Student: The target is an SH2 domain-containing protein from Tigriopus californicus.

Target sequence: MGSGFSVDKETYIAKENFTPLVGESDDPNNKVLKIRKGDKLILKRAIPPNDPGPSDDGKWKAPPDYERHREALEDFGDKVYYMMNTRTKQKGFIPRSYVAKDGTLECQDWYFGNTKRTQAMHFLSYPFNTDGSFLVRDSEKPDCYALTIKVFQNSKFTCKNYLIKQDHGKTFYISER

Starting minibinder: MEVSIQLRRKKREAIVRDEDTGEVIILKVDDLDEAFEKIEEFFGADNPENKRRARKAAQLLYQALQREEQ

In silico complex, binder last:
């Protein structure tokens, strides 16, 4: 499906600050996009395209502006966005992990996506996570999420896991009773 | 509080920056437990604010390594 432009409808939020490394680009203007957490960003182009469409008879080819900056981008991997920062009006390339589509869970600092239960507990075991530190992750059960939370109990830290269900698309609740 | 992470996939390193001070540390990402210990040392997790910085950096590193699009 090669349907069109949804330029103004694909708003993303910067999940974190990103400043290009000093001396990273051989281009004095460096076309890597600088962003601050919370910036609203408009997607101009996904590289590679999210939906390649029916053009399988031709091969996808990186656009010239991407190729010009490839050296500065090579450590980001093969997947970036070309975006416009609505605050600064600047355009540039940014790794996809630095942004999330507005209105999705990926915007939330506490959402860990497809992280598994044991991985979540391991992450929370580190001392920089204090009593009450938590995260939300996908559940193996469809249409559910899971809450993993670190608690201090009986002079020892442990993690508790709860299933989060959605009540007919309205509210979320914890299913433990 | 502001931290940032940049992966250098070919070198298997992560650059962690404290955006308030501009200080950086470069970590190997071959052993995630070692990387998290160094993050904790870098921020000096001796008070709640520094613990939050360390957690944020560790979270960003963890998520960057786990994402399919990388």
């Amino acid at each position: 499906m090669g349907s069109g432009f949804s330029v103004d409808k694909e708003t993303y939020i910067a999940k974190e600050n990103f400043t290009p490394l000093v001396g990273e680009s051989d281009d004095p203007n460096n076309k890597v996009l600088k962003i601050r957490k919370g910036d609203k960003l408009i997607l101009k182009r996904a590289i590679p395209p999210n939906d390649p469409g029916p053009s399988d008879d031709g091969k996808w080819k990186a656009p010239p502006d991407y190729e010009r900056h490839r050296e500065a981008l090579e450590d980001f991997g093969d997947k970036v966005y070309y975006m416009m920062n609505t605050r600064t009006k600047q355009k540039g390339f940014i790794p996809r992990s630095y942004v999330a589509k507005d209105g999705t869970l990926e915007c939330q600092d506490w959402y860990f996506g497809n992280t598994k239960r044991t991985q979540a507990m391991h992450f929370l075991s580190y001392p920089f996570n204090t009593d009450g530190s938590f995260l939300v992750r996908d559940s193996e059960k469809p249409d559910c999420y899971a809450l993993t939370i670190k608690v201090f109990q009986n002079s020892k830290f442990t993690c508790k896991n709860y299933l989060i269900k959605q009540d007919h698309g309205k509210t979320f609740y914890i299913s433990e009773r | 509080m502001e931290v940032s992470i940049q992966l250098r996939r070919k070198k298997r390193e992560a650059i962690v920056r404290d955006e308030d001070t501009g200080e950086v540390i470069i970590l190997k990402v071959d052993d995630l437990d070692e990387a998290f210990e160094k993050i904790e040392e870098f921020f000096g997790a001796d008070n709640p604010e520094n613990k939050r910085r360390a957690r944020k950096a560790a979270q960003l590193l963890y998520q960057a390594l786990q994402r399919e699009e990388q």

All structures and binding changes here are computed predictions, with nothing measured in the lab.

Round 1 mutates the binder with K28->D + K51->I + Q59->K. K28 has no steady contact. In helix 2, K51 hydrogen-bonds to the backbone of target P127 and rests on F128 and T130, while Q59 bonds to the target's D109 backbone and touches F112. What happens?

Tutor: A large predicted loss, so the start remains our reference. K59 keeps its backbone bond, but I51 loses touch with the target, and binder E40 and A54 leave P127 and F128. Loosening around that target loop may be responsible.

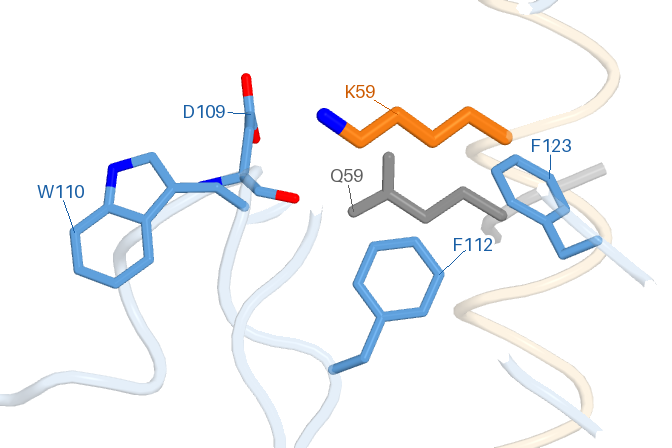
Q59->K beside target D109, F112 and F123, with the old side chain gray, the new one orange and target residues blue. Throughout, dashed lines are the polar contacts of just the one model drawn; a bond that most other predictions lack is treated as absent in the text.

Student: Round 2 is E2->Q + R9->T + F36->H + E40->D. E2 touches target N17 and R9 touches G77. From helix 1, F36 lies against target F123, Y126 and F128, and E40 against P127.

Tutor: It ranks far lower, with no reliable placement on the target. Polar histidine may suit that aromatic patch poorly, but the mutations can't be separated.

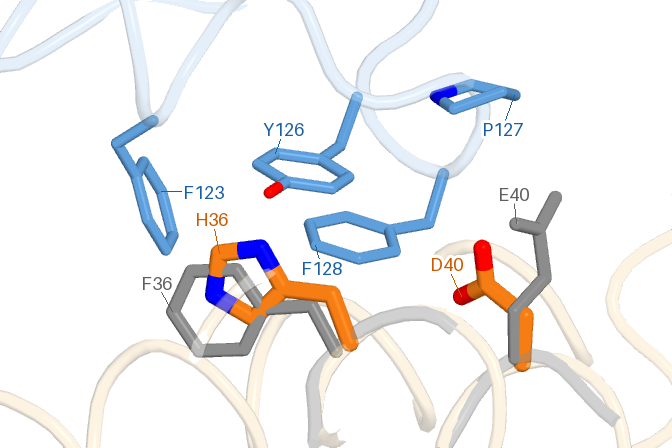
F36->H + E40->D overlaid on the reference pose, with target F123, Y126, P127 and F128.

Student: Round 3 is Y62->F alone. This helix 2 tyrosine sits against target F112 and T115.

Tutor: That is predicted to strengthen binding, and it becomes the reference. F62 keeps those neighbors and adds target Q119, while binder Q59 reaches F123 and Q66 bonds to the N114 backbone. The hydroxyl had no evident partner on the target, so removing it probably lets the ring settle without burying a polar group.

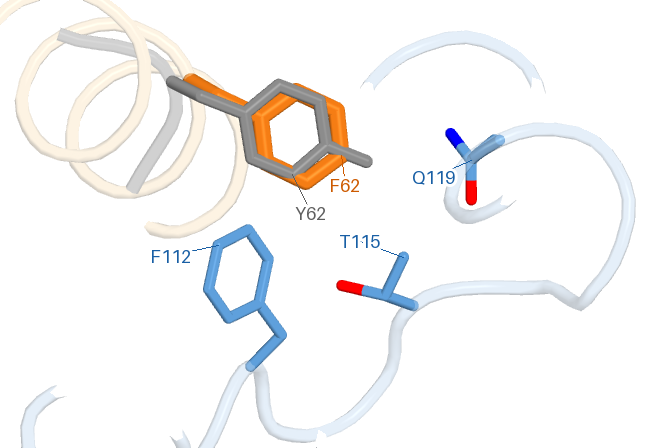
Y62->F with target F112, T115 and Q119.

Student: Round 4 combines R9->E + R17->K + A58->V + Q59->R. R9 touches target G77, R17 grazes T19, A58 sits against F123 and F128, and Q59 meets D109, F112 and F123.

Tutor: Expected to hurt badly. R59 forms a salt bridge with target D109 but approaches positively charged K37. V58 retains only F128, and binder F36, K51 and A54 lose aromatic contacts. Extra bulk at 58 or 59 may pry the surfaces apart.

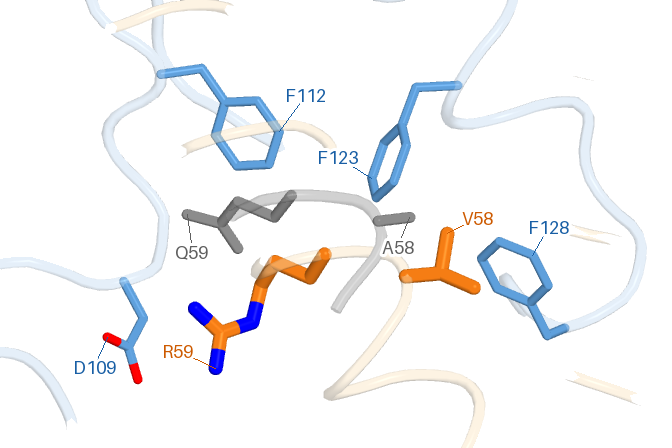
Q59->R + A58->V with target D109, F112, F123 and F128.

Student: What about L60->Q in round 5? The leucine rests on target E16.

Tutor: The prediction is essentially unchanged, and the reference stays. Q60 still touches E16, suggesting this site doesn't need a hydrophobic side chain. Binder K56 loses its salt bridges to target E16 and D109 at no apparent net cost.

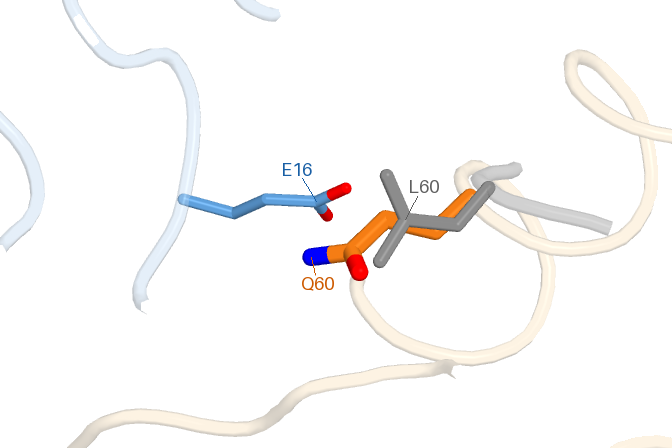
L60->Q beside target E16.

Student: Round 6 brings E2->N + R55->M + L60->H + Q63->Y. E2 brushes target N17 and L60 touches E16. R55 lies on target F123 and F128 and hydrogen-bonds to N129 and the F134 backbone. Q63 bonds to the Y111 backbone.

Tutor: The predicted loss is large. H60 gains a bond to target E16, but M55 keeps only F128, and Y63 trades its backbone bond for contact with K15 and F112. The missing hydrogen bonds from 55 and 63 are plausible causes.

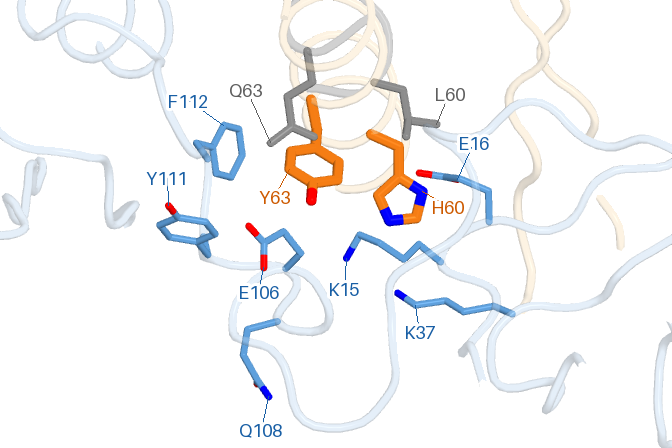
Q63->Y + L60->H with target K15, E16, Y111 and F112.

Student: Round 7 is R9->E + E19->H + K51->F + L60->E. R9 touches target G77, E19 skims N17 and T19, K51 meets P127, F128 and T130, and L60 meets E16.

Tutor: This ranks far below the reference, and no trustworthy complex emerges. Repulsion could contribute, since the new glutamates would lie near target D75 and E16.

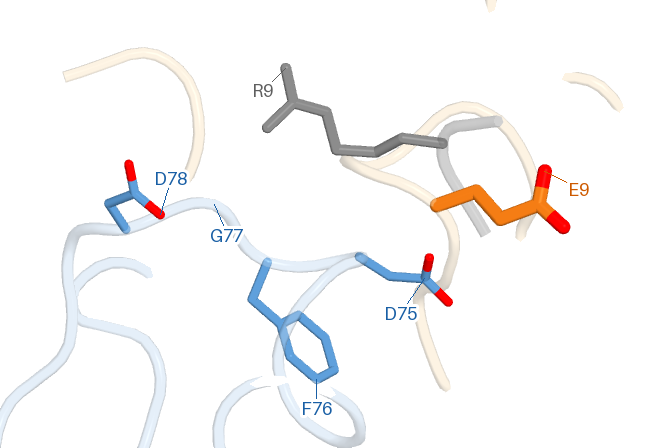
R9->E with target D75, F76, G77 and D78.

Student: Round 8 takes R55->M by itself, replacing the arginine that meets target F123, F128, N129 and F134.

Tutor: That alone is predicted to weaken binding sharply. Methionine still touches F128 but loses F123 and the hydrogen bonds. The site seems to want a polar tip as well as a long side chain, and this mutation could explain much of round 6.

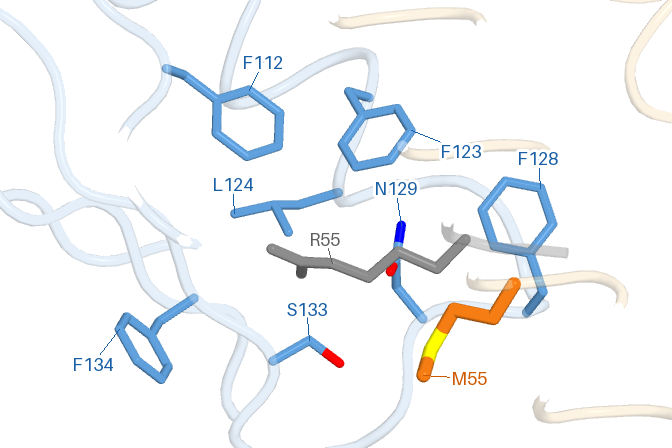
R55->M with target F123, F128, N129 and F134.

Student: Round 9 is E40->D + R55->A + L60->G + R67->I. E40 touches target P127, R55 has those same partners, L60 touches E16, and R67 rests on S97 near K15.

Tutor: It is expected to hurt. D40 moves to target F128 and I67 stays on S97, but G60 loses contact and A55 cannot bond to N129. Glycine may also destabilize helix 2. The contacts don't explain why the drop is smaller than with methionine at 55.

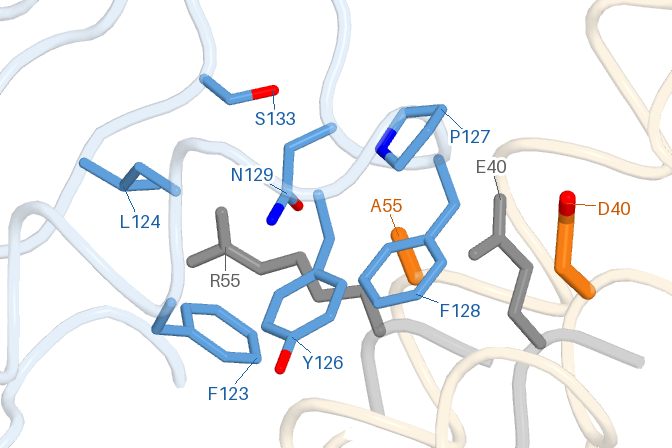
R55->A + E40->D with target F123, P127, F128 and N129.

Student: In round 10 we have I5->K + E40->L + K51->E + Q59->K. I5 has a backbone hydrogen bond with target Y98, E40 and K51 flank P127, and Q59 meets D109, F112 and F123.

Tutor: A steep predicted loss, without a dependable binding pose. Every mutation here alters charge, and lysine in place of a strand's isoleucine might disturb the binder's fold, but no single cause can be identified.

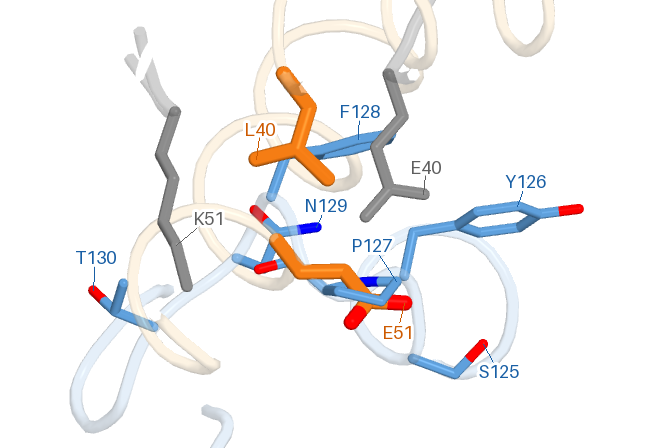
K51->E + E40->L superimposed on the reference pose, with target P127, F128 and T130.

Student: Round 11 is K28->P + R55->Q + L60->Q + A64->L. Neither K28 nor A64 steadily touches the target. R55 meets target F123, F128, N129 and F134, and L60 meets E16.

Tutor: A predicted gain, and all four mutations enter the reference. Q55 keeps F128 and the N129 bond that methionine and alanine lacked. Q60 bonds to target E16, L64 reaches E16, S97 and Y98, and P28 stays clear. Binder V3 and L7 add backbone bonds to target N17 and Y98. Leucine may fill space that alanine left empty, though the credit belongs to the combination.

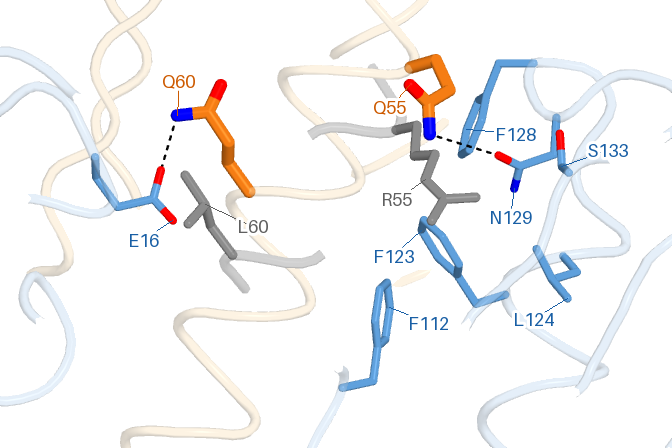
R55->Q + L60->Q with target E16, F123, F128 and N129.

Student: Round 12 is F36->L, at the ring lying against target F123, Y126 and F128.

Tutor: It is predicted to weaken binding. L36 reaches only Y126, and binder E40 slips off F128. Leucine is hydrophobic too, but apparently cannot span the patch as a broad ring does.

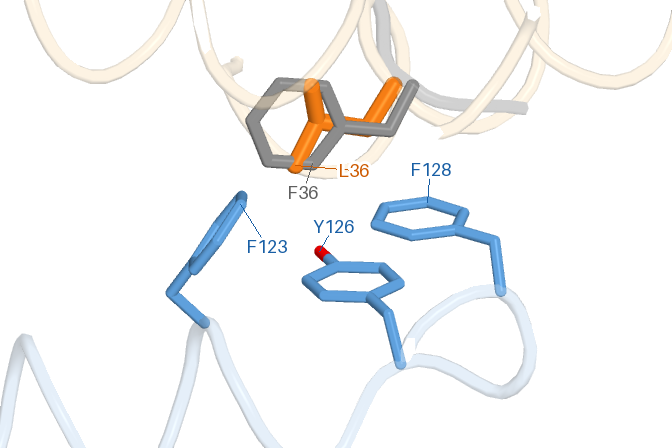
F36->L with target F123, Y126 and F128.

Student: And F36->Y in round 13, facing those same aromatics?

Tutor: It ranks about level, so F36 stays. Tyrosine preserves the contacts with all of them, which supports ring coverage as the requirement. The hydroxyl seems tolerated here, whereas position 62 does better without it.

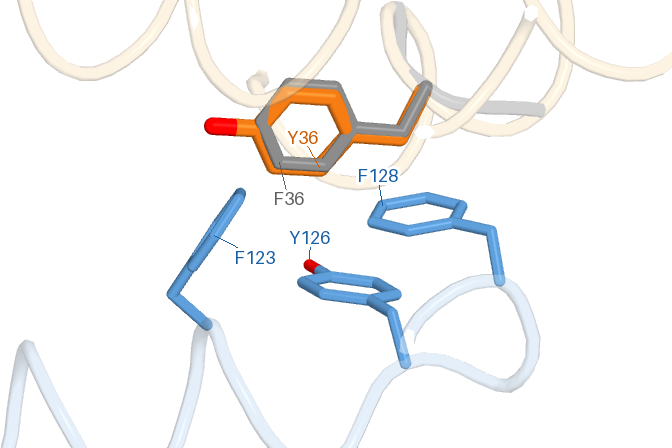
F36->Y with target F123, Y126 and F128.

Student: Round 14 combines I15->L + E40->D + F62->L. I15 touches target L21, E40 touches F128, and F62 lies on F112, T115 and F123.

Tutor: This is expected to hurt a great deal. L15 keeps its partner, but D40 loses contact, and L62 leaves target F112 and T115 for Y126 and F128. Binder D33 also loses its bond to target H122. Without the ring at 62, the binder may sit differently, although that mutation isn't isolated.

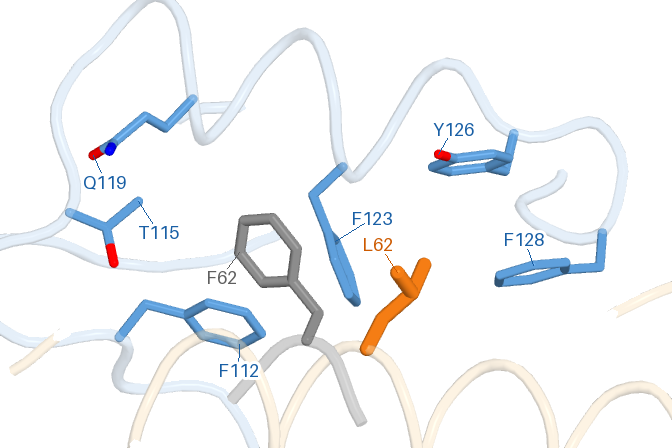
F62->L with target F112, T115, F123, Y126 and F128.

Student: Round 15 is D33->N + K51->L + Q59->W + R67->H. D33 hydrogen-bonds to target H122 and Y126, K51 meets P127 and F128, and Q59 meets D109, F112 and F123. R67, near target K15, now has a salt bridge with E16 and bonds to the S97 backbone.

Tutor: It ranks lower. N33 keeps its hydrogen bonds, and W59 reaches target L124, N129 and L135. However, positions 51, 59 and 67 lose their bonds to the target backbone, as does binder Q63, and the E16 salt bridge goes. The extra surface apparently doesn't compensate.

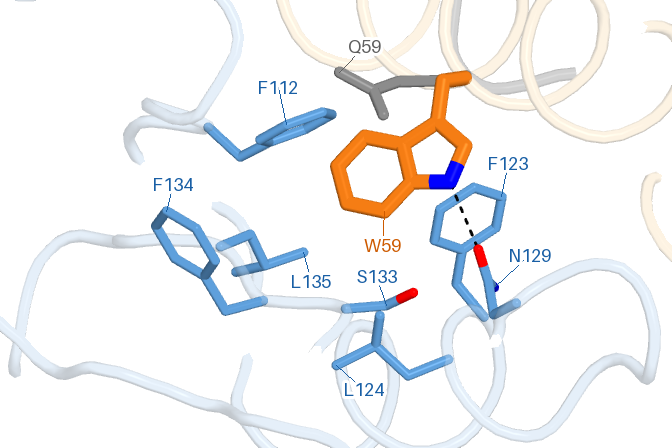
Q59->W with target F112, F123, L124, N129 and L135.

Student: Round 16 is L7->P + R9->K + Q60->M + R67->E. L7 and R9 make backbone bonds with target Y98 and D75, respectively. Q60 and R67 both engage E16, and R67 also holds S97.

Tutor: Binding is predicted to weaken greatly, and the binder finds no convincing position. Proline lacks a backbone NH and could disrupt strand 1, while E67 would face the like charge of target E16. Either might contribute.

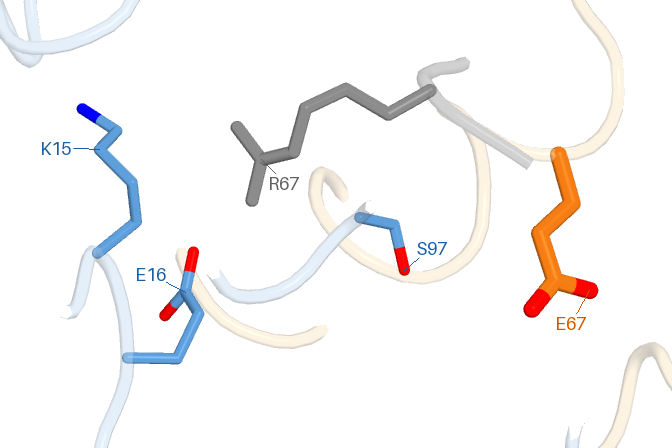
R67->E laid over the reference pose, with target K15, E16 and S97.

Student: Round 17 is F36->V + R67->H + E68->L. F36 covers target F123, Y126 and F128, R67 engages E16 and S97, and E68 hydrogen-bonds to S97.

Tutor: That gives a predicted loss. V36 misses F123, H67 merely touches S97, and L68 turns to target G77. Binder Q55 also loses its N129 bond. Reduced aromatic coverage and fewer polar links probably both matter.

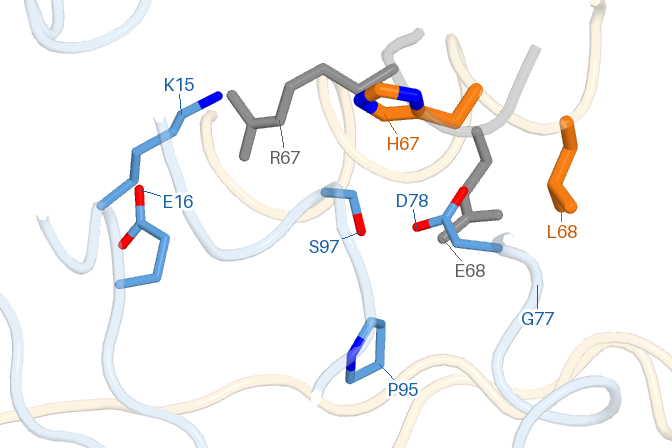
R67->H + E68->L with target E16, G77 and S97.

Student: Round 18 is D20->E + V24->E + E69->A, in a binder loop, strand 3 and the end of helix 2. None has steady contact with the target.

Tutor: This is expected to help, and it becomes the reference. The new residues don't touch the target either. Binder Q66 gains a bond to target T115, while bonds from I5, R9 and K51 disappear. The contacts don't explain the gain, which may come indirectly through the binder's shape or charge.

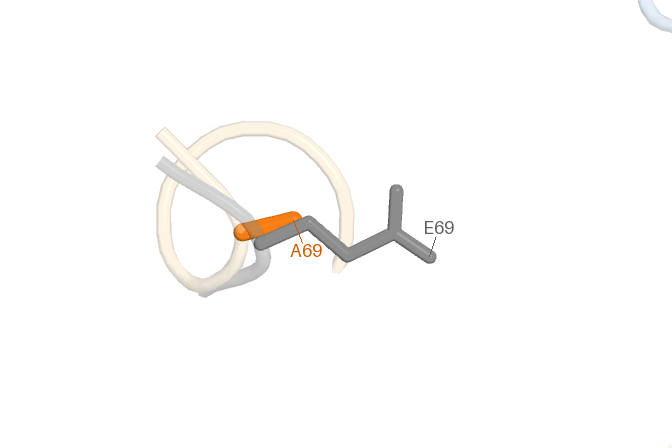
E69->A, with no target residue near enough to be drawn.

Student: Which design ranks highest overall?

Tutor: The one from round 18, which carries Y62->F, then K28->P + R55->Q + L60->Q + A64->L, then D20->E + V24->E + E69->A. It ranks far above the start, with a confidently predicted interface.

Final sequence: MEVSIQLRRKKREAIVRDEETGEEIILPVDDLDEAFEKIEEFFGADNPENKRRAQKAAQQLFQLLQREAQ

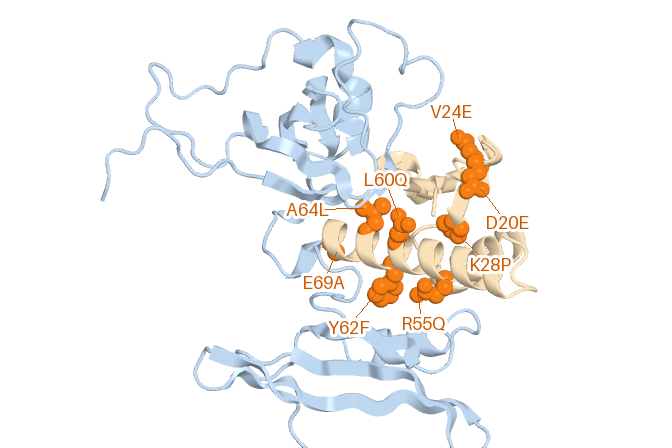
The whole final complex, with the target pale blue, the binder pale orange and side chains that differ from the start as orange spheres.

Student: So what does this target want from a binder?

Tutor: The predictions favor aromatic rings on its hydrophobic surface: phenylalanine or tyrosine at binder 36 against target F123, Y126 and F128, and phenylalanine at 62 against F112, T115 and F123. Position 55 appears to need a polar side chain that reaches target N129, such as arginine or glutamine. Single mutations support these choices.

With less certainty, they favor glutamines at 59 and 63 bonding to the target backbone at D109 and Y111, a small residue at 58, and lysine at 51 beside target F128. Around target E16, S97 and Y98, the best design uses Q60, L64, R67 and E68. Its D33 bonds to target H122 and Y126, and strand 1 holds N17 and Y98 through its backbone.

The predictions argue against smaller aliphatic residues at 36 and methionine at 55. From combined mutations only, they also caution against leucine at 62, positive charge at 59, acids facing target E16 or D75, and proline in strand 1.